Biochemist: The site on this ester cyclase from a Candidatus Rokubacteria bacterium mixes exposed nonpolar side chains with charged and polar groups. A binder has to cover the former without stripping water from the latter and leaving them unpaired. Ours is a nanobody, numbered sequentially along the chain rather than by an antibody scheme.

The target sequence is MPESENKALVRRLLEELRDGWHPATIEKYFAPDYQRHLTATSTPLTRDEQRQRAIRLRVAFPDAQATLEDIFAEGDRVAYRLTIRGTHTGEFLGVPAAGRRVAVSFIAIVRIVDGKLVEEWGGLDQPDLIRQMRGSPSAS

The starting nanobody is EVQLQASGGGLVQAGGSLRLSCAASRSLSSLPYMGWYRQAPGKQRELVASIWRSGSLLYPDSVKGRFAISRDNAENTVYLQMNSLKPEDTAVYYCNTLLDDGESFWGQGTQVTVSS

Predicted structure:
């Protein structure tokens, strides 16, 4: 696939996900055998597990919005960087909601085959998100 | 799909009160979350009150003690009671809900203007 088509696919996916992680969107953009690698050693997430994880984030941050900061393609891979901003409104990662605004980095690489995502690596900067949810000052 | 209709905005003197309403097109008991947000010109949209189906409430410090969110299941309506209004409360106010699958819906805004 041309690299420009793969970038356009990712842009469209990100736009559609703004409205939620609908099953129809999942079928449209994610391969049935999609795998997401959260760490080098853990069992990858399935398509449905990724959807459920994304729903938990949305519920905790109902006003969350993502800004696409960078997007690159090489071969069958797209790398992208988002800033995700929202208000910590529901319990998340064991932290009770206190209504703090957060802005967290999200960096991922996706592999695309036949117009669908088949693999993904990366994600949220969870330590920074937890610090912001708790209102902890930056280490100095 | 959920339609939300926000109303009750207007012009009010500082120290006054307003009550905003958000009517939902679906039973409130089927909605896990309702939130009120506001956006002033040149500023980001910010949460001012939320209520979960469980009864959990959240207010940011800027409005805590002055604003109160409540729901009326019989009228399918969520309210925002705003007391002790200040000029800095001037904004367009929006209501928002989620479905259990995280799908998000926003109402049209209602203008609140607080004069000094």
């Amino acid at each position: 696939m041309p690299e420009s088509e793969n970038k356009a696919l990712v842009r469209r996916l990100l736009e559609e996900l703004r409205d939620g992680w609908h099953p129809a969107t999942i079928e449209k953009y994610f391969a049935p055998d999609y795998q997401r690698h959260l760490t080098a050693t853990s069992t990858p997430l399935t398509r449905d597990e990724q959807r459920q994880r994304a729903i938990r984030l949305r519920v905790a941050f109902p006003d969350a919005q993502a800004t696409l900061e960078d997007i690159f393609a090489e071969g069958d891979r797209v790398a992208y960087r988002l800033t995700i901003r929202g208000t910590h409104t529901g319990e998340f990662l064991g932290v009770p909601a206190a209504g703090r605004r957060v802005a967290v980095s999200f960096i991922a690489i996706v592999r695309i085959v036949d117009g669908k995502l088949v693999e993904e690596w990366g994600g949220l900067d969870q330590p920074d998100l937890i610090r912001q949810m708790r209102g902890s000052p930056s280490a100095s | 799909e959920v339609q939300l209709q926000a109303s009750g905005g207007g012009l009010v003197q500082a120290g006054g009160s307003l009550r905003l309403s958000c009517a939902a097109s679906r039973s409130l008991s089927s909605l896990p979350y309702m939130g009120w947000y506001r956006q002033a010109p040149g500023k980001q949209r910010e949460l001012v009150a939320s209520i979960w189906r469980s009864g959990s409430l959240l207010y940011p410090d800027s409005v805590k003690g002055r604003f109160a969110i409540s729901r009326d299941n019989a009228e399918n309506t969520v309210y925002l009671q705003m007391n002790s209004l200040k000029p800095e409360d001037t904004a367009v106010y929006y209501c928002n809900t989620l479905l259990d699958d995280g799908e998000s819906f926003w109402g049209q805004g209602t203008q609140v203007t607080v004069s000094s």

Structural biologist: All structures and effects on binding here are computed, and none has been tested experimentally. Initially, binder Tyr33, Trp52, Leu58 and Leu98 cover a target surface around Val59, Pro62 and Thr89, while the framework reaches target Asp63, Thr87 and Arg101.

Biochemist: The first trial pairs Y33F with G102L. Binder Tyr33, in CDR1, rests on target Pro62 and Thr89, and Gly102, in CDR3, grazes target Ile55 and Arg58. Which way does predicted affinity move?

Structural biologist: Sharply downward, with no dependable model of the complex. Leucine may be too bulky for the spot, or the tyrosine hydroxyl may matter; the pair cannot tell us which.

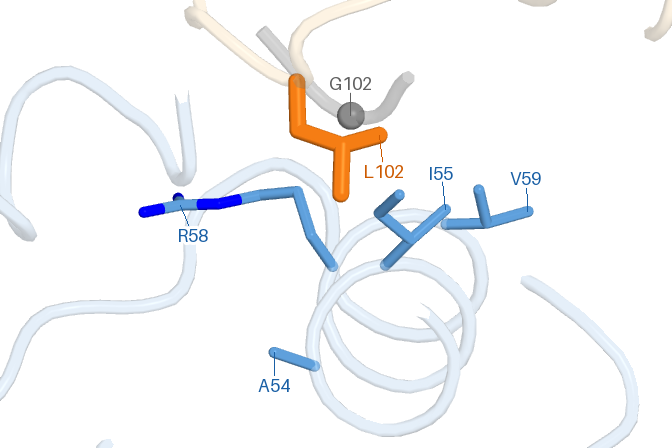
G102L near target Ile55, Arg58 and Val59, with the old side chain gray, the new one orange and target residues blue. Each close-up shows one of several predicted models, with close polar atoms joined by dashes; only those that persist from model to model count as bonds in the text.

Biochemist: Next come P32L in CDR1 and L99R in CDR3, where neither old residue steadily touches the target. True or false: they boost predicted affinity.

Structural biologist: True, it rises, and this becomes the current lead. Binder Leu32 brushes target Val59, Arg99 brushes target His22, and binder Ser104 gains a backbone-to-backbone hydrogen bond with target Asp19. The new side-chain contacts are light, so the benefit may come from loops settling differently. Neither mutation can take sole credit.

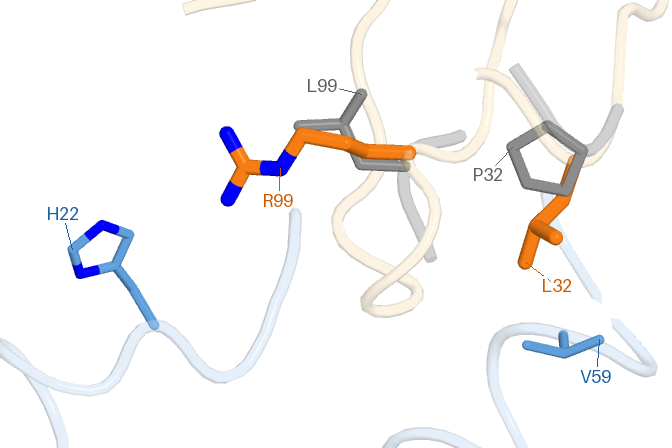
P32L and L99R with target His22 and Val59.

Biochemist: Now N96R with G102S, both in CDR3. Asn96 just reaches target Pro62, and Gly102 skims target Ile55, Arg58 and Val59. Is complex formation favored or disfavored?

Structural biologist: Strongly disfavored in the prediction, which finds no reliable placement. Arginine adds length and charge, while serine may push a hydroxyl against a largely nonpolar patch. Either could be responsible.

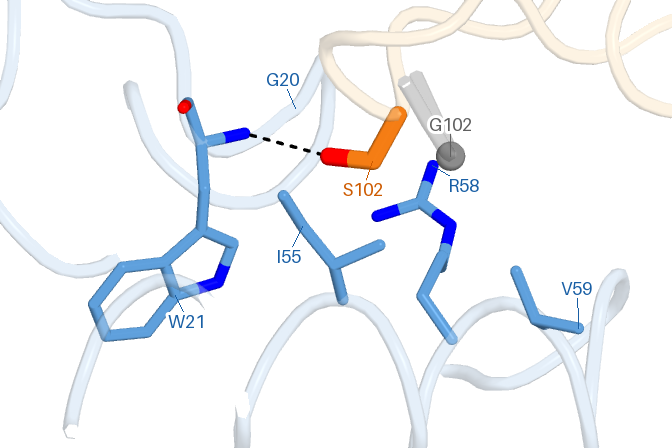
G102S with target Ile55, Arg58 and Val59.

Biochemist: Binder Ser50, in CDR2, lightly touches target Thr89. Is S50T likely to hurt the interaction?

Structural biologist: Yes, it is predicted to hurt badly, and the binding geometry becomes uncertain. Threonine keeps the hydroxyl and adds only a methyl, so I infer little room here, though that faint contact doesn't explain so large a loss.

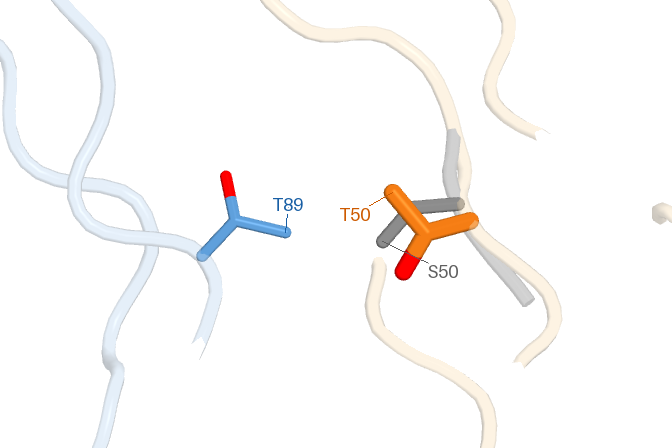
S50T beside target Thr89.

Biochemist: Leu98, in CDR3, lies against target Arg58, Val59 and Pro62. Claim: the L98A variant binds better than the current lead. Agree or disagree?

Structural biologist: Disagree; predicted binding is far worse, with no convincing arrangement of the partners. Leucine probably fills the space between valine, proline and the hydrocarbon part of arginine, which alanine is too short to do.

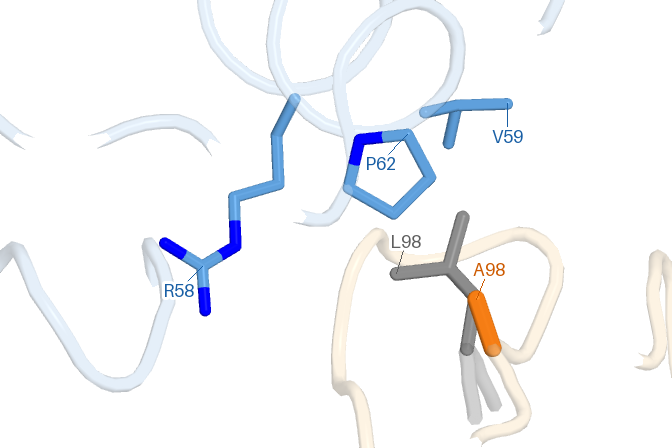
L98A with target Arg58, Val59 and Pro62.

Biochemist: Take N96R with E103V. Binder Asn96 grazes target Pro62, and Glu103, in CDR3, leans on target His22. Where does affinity go?

Structural biologist: Down, by the prediction. Binder Arg96 packs against target Pro62 and hydrogen-bonds to its backbone, but sits close to the likewise positive target Arg58. Val103 only skims target Asp19, Gly20 and His22. Binder Leu32 presses more closely on target Val59, and Ser104 makes a hydrogen bond to the target Asp19 backbone. Repulsion and weaker His22 contact may outweigh those gains. Since this Arg96 variant still docks, Ser102 may have contributed to the earlier collapse.

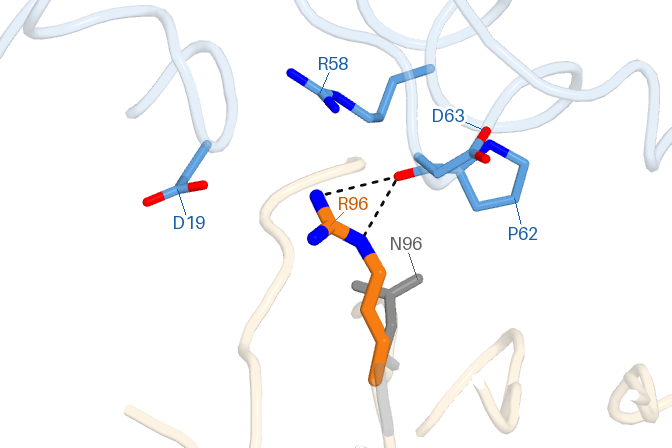
N96R among target Asp19, Arg58, Pro62 and Asp63.

Biochemist: Then Y33D with E103D. Binder Tyr33 covers target Pro62 and Thr89, and Glu103 meets target His22. True or false: affinity increases.

Structural biologist: False; predicted affinity plunges and no trustworthy complex emerges. Replacing an aromatic ring with a carboxylate plausibly sacrifices packing on proline, and the shorter acid at 103 may fall short of histidine. Their effects aren't separable.

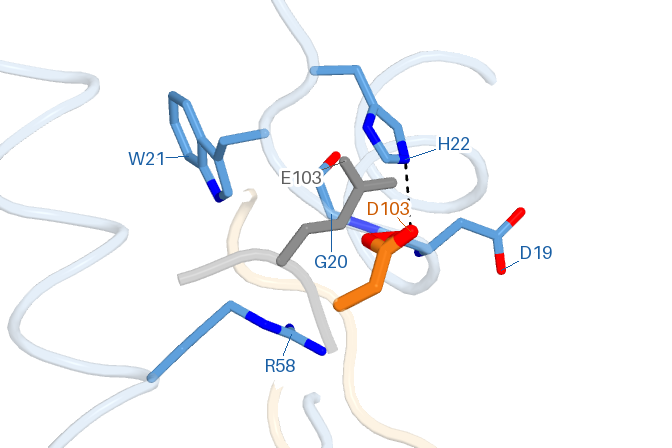
E103D near target Asp19, His22 and Arg58.

Biochemist: What about S50E with G102Y? Binder Ser50 brushes target Thr89, and Gly102 brushes target Ile55, Arg58 and Val59. Do they favor the complex?

Structural biologist: They are predicted to disfavor it heavily, leaving its structure unresolved. Both enlarge small residues, so crowding is a reasonable suspicion at either position.

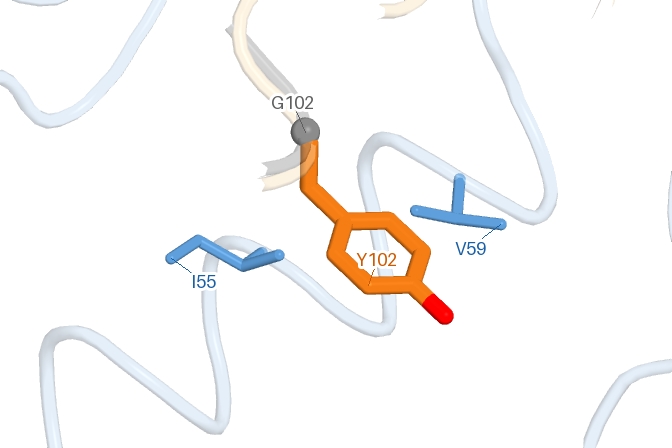
G102Y, laid onto the earlier design's pose, with target Ile55 and Val59.

Biochemist: Binder Ser54, in CDR2, has no consistent contact with the target. Would S54D harm the interaction?

Structural biologist: Yes, predicted binding weakens. Asp54 makes no consistent contact either, so the contacts offer no explanation. An effect on loop shape or overall charge is possible.

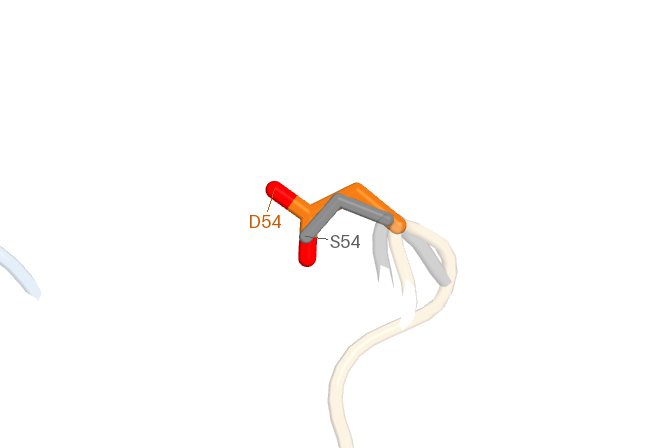
S54D, with no target residue close enough to be drawn.

Biochemist: Leu58, in CDR2, nestles against target Thr89, Ala98 and Gly99. Suppose I claim L58Y makes a better binder. Do you agree?

Structural biologist: No, it is predicted to bind much worse and cannot be placed with confidence. Those small target residues bring the backbone close to the surface, which may suit a branched leucine better than a long, rigid ring.

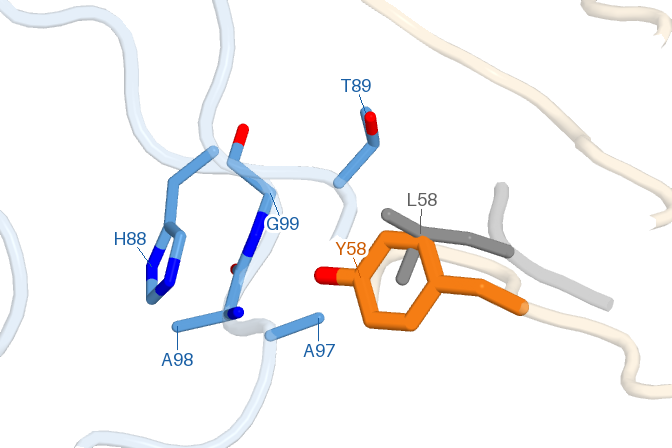
L58Y with target Thr89, Ala98 and Gly99.

Biochemist: Now W52H with L98V. Trp52, in CDR2, covers target Val59, Thr89 and Gly90 and hydrogen-bonds to the Thr89 backbone. Binder Leu98 contacts target Arg58, Val59 and Pro62. Which direction does affinity take?

Structural biologist: Steeply downward, as modelled. Binder His52 keeps its packing only on target Thr89, and its hydrogen bond moves to the target Val59 backbone. Val98 retains target Arg58 and Pro62 but loses Val59. The hydrogen bonds from binder Gln44 to target Arg101 and binder Ser104 to target Asp19 also disappear. Together, the smaller side chains seem to uncover Val59 and loosen the wider interface.

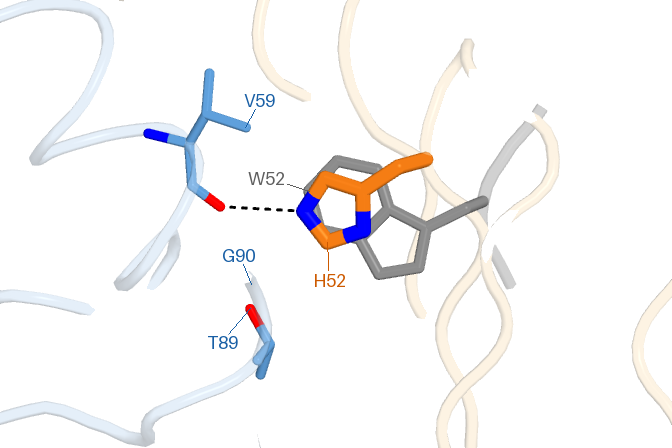
W52H with target Val59, Thr89 and Gly90.

Biochemist: Another trial combines Y33M and W52T. Binder Tyr33 lies on target Pro62 and Thr89, and Trp52 on target Val59, Thr89 and Gly90. True or false: affinity improves.

Structural biologist: False; it is predicted to fall a long way, with no credible docking. Flexible methionine and short threonine probably cannot replace the broad faces of both rings, and the indole's hydrogen bond donor is gone too.

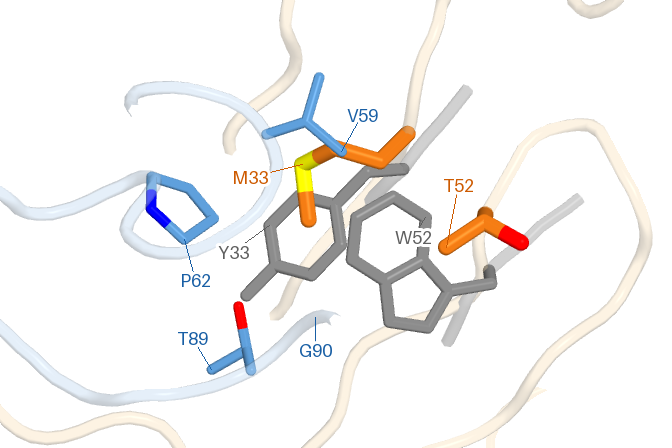
W52T and Y33M with target Val59, Pro62, Thr89 and Gly90.

Biochemist: Consider G102A. Binder Gly102 makes glancing contact with target Ile55, Arg58 and Val59. Is complex formation favored or disfavored?

Structural biologist: Favored, according to the prediction, so this becomes the current lead, keeping P32L and L99R. Binder Ala102 retains those light contacts and also brushes target Asp19. A methyl may fit where larger or polar groups do not, and alanine may steady the loop by restricting its backbone.

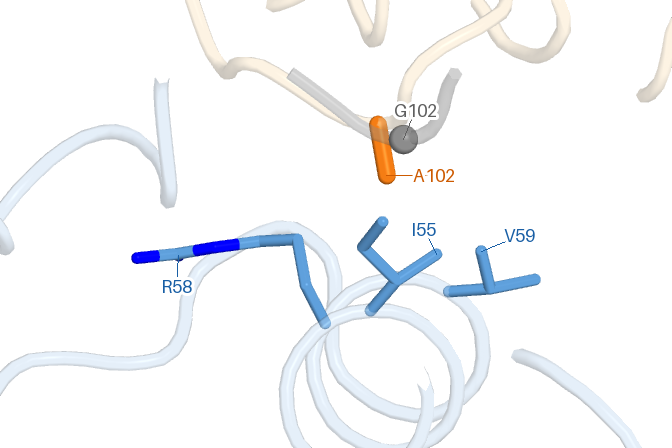
G102A with target Ile55, Arg58 and Val59.

Biochemist: Next, Y33M with S104H. Binder Tyr33 sits on target Pro62 and Thr89. Ser104, in CDR3, packs against target Asp19 and Arg58 and shares a backbone hydrogen bond with Asp19. Are these likely to hurt?

Structural biologist: Yes, severely in the prediction, and no well-defined complex remains. Histidine could crowd the close approach that a backbone bond needs, but losing the tyrosine ring could equally be the cause.

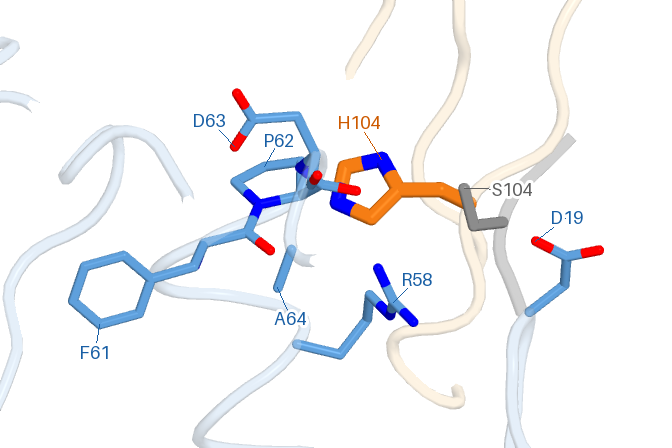
S104H, laid onto the earlier design's pose, near target Asp19, Arg58 and Pro62.

Biochemist: Binder Leu32 grazes target Val59, and Asp101, in CDR3, grazes target Ile55. Claim: L32V with D101P beats the current lead. Agree?

Structural biologist: Disagree; predicted binding is weaker. Binder Pro101 packs against target Ile55 and Glu103 gains packing on target His22, but Val32 no longer steadily reaches the target. The shorter side chain or a proline-constrained loop may cost more than the new packing returns.

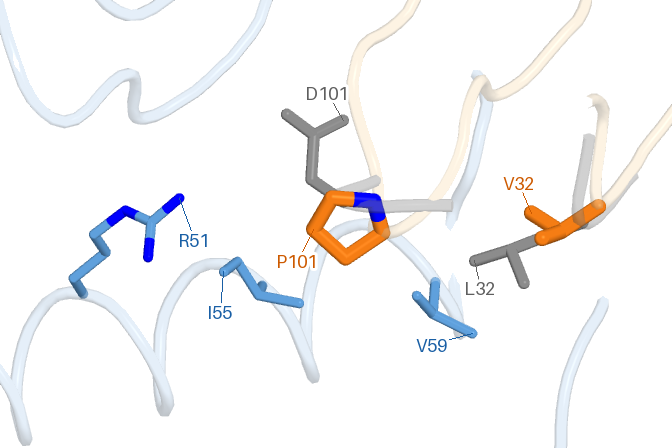
D101P and L32V with target Arg51, Ile55 and Val59.

Biochemist: Take S50H with A102W. Binder Ser50 skims target Thr89, and Ala102 skims target Asp19, Ile55, Arg58 and Val59. How does affinity move?

Structural biologist: Far downward in the prediction, without a reliable bound structure. Both rings enter positions that appear cramped, although neither is isolated here.

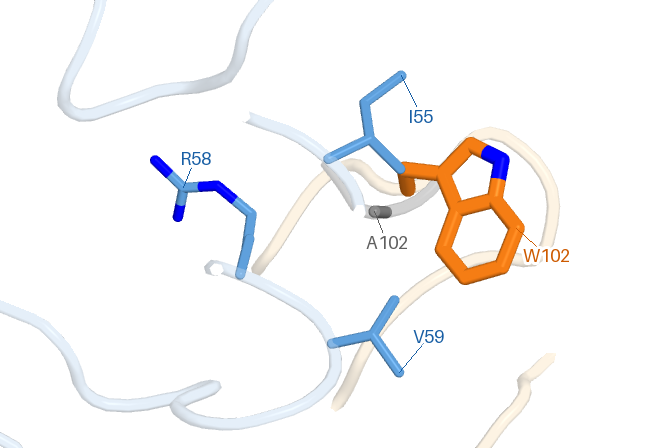
A102W with target Ile55, Arg58 and Val59.

Biochemist: Which design comes out best overall?

Structural biologist: The one carrying P32L, L99R and G102A. It is predicted to bind far better than the start, with moderate confidence in its interface.

Its sequence is EVQLQASGGGLVQAGGSLRLSCAASRSLSSLLYMGWYRQAPGKQRELVASIWRSGSLLYPDSVKGRFAISRDNAENTVYLQMNSLKPEDTAVYYCNTLRDDAESFWGQGTQVTVSS

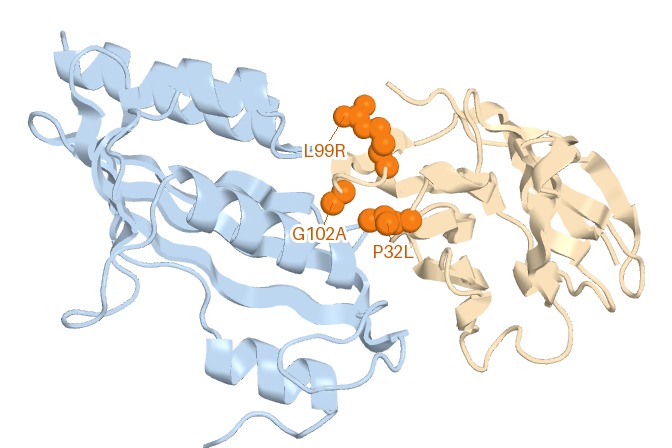
The whole final complex, with the target pale blue, the binder pale orange and side chains that differ from the start as orange spheres.

Biochemist: So what does this target want from a binder?

Structural biologist: The predictions favor aromatic and aliphatic cover over target Val59, Pro62 and Thr89. Binder Tyr33 and Trp52 supply the rings, with Trp52 also hydrogen-bonding to the Thr89 backbone, though both are only ever changed alongside another residue. Single mutations support leucine at binder 58, against target Thr89, Ala98 and Gly99, and at binder 98, against target Arg58 and Pro62.

Around that core, binder Ser104 pairs with the target Asp19 backbone. In the framework, Tyr37 and Trp106 rest on target Asp63 and Leu47 on target Thr87, while Gln44 hydrogen-bonds to target Arg101 and Glu46 forms a salt bridge with it. These framework positions are never varied.

The predictions also favor small residues at binder 50 and 102, specifically serine and alanine, and Leu32 with Arg99 as a pair. They argue against bulk at 50, 58 or 102, shrinking the core side chains, aspartate at 54 and, more tentatively, a positive charge at 96 beside target Arg58.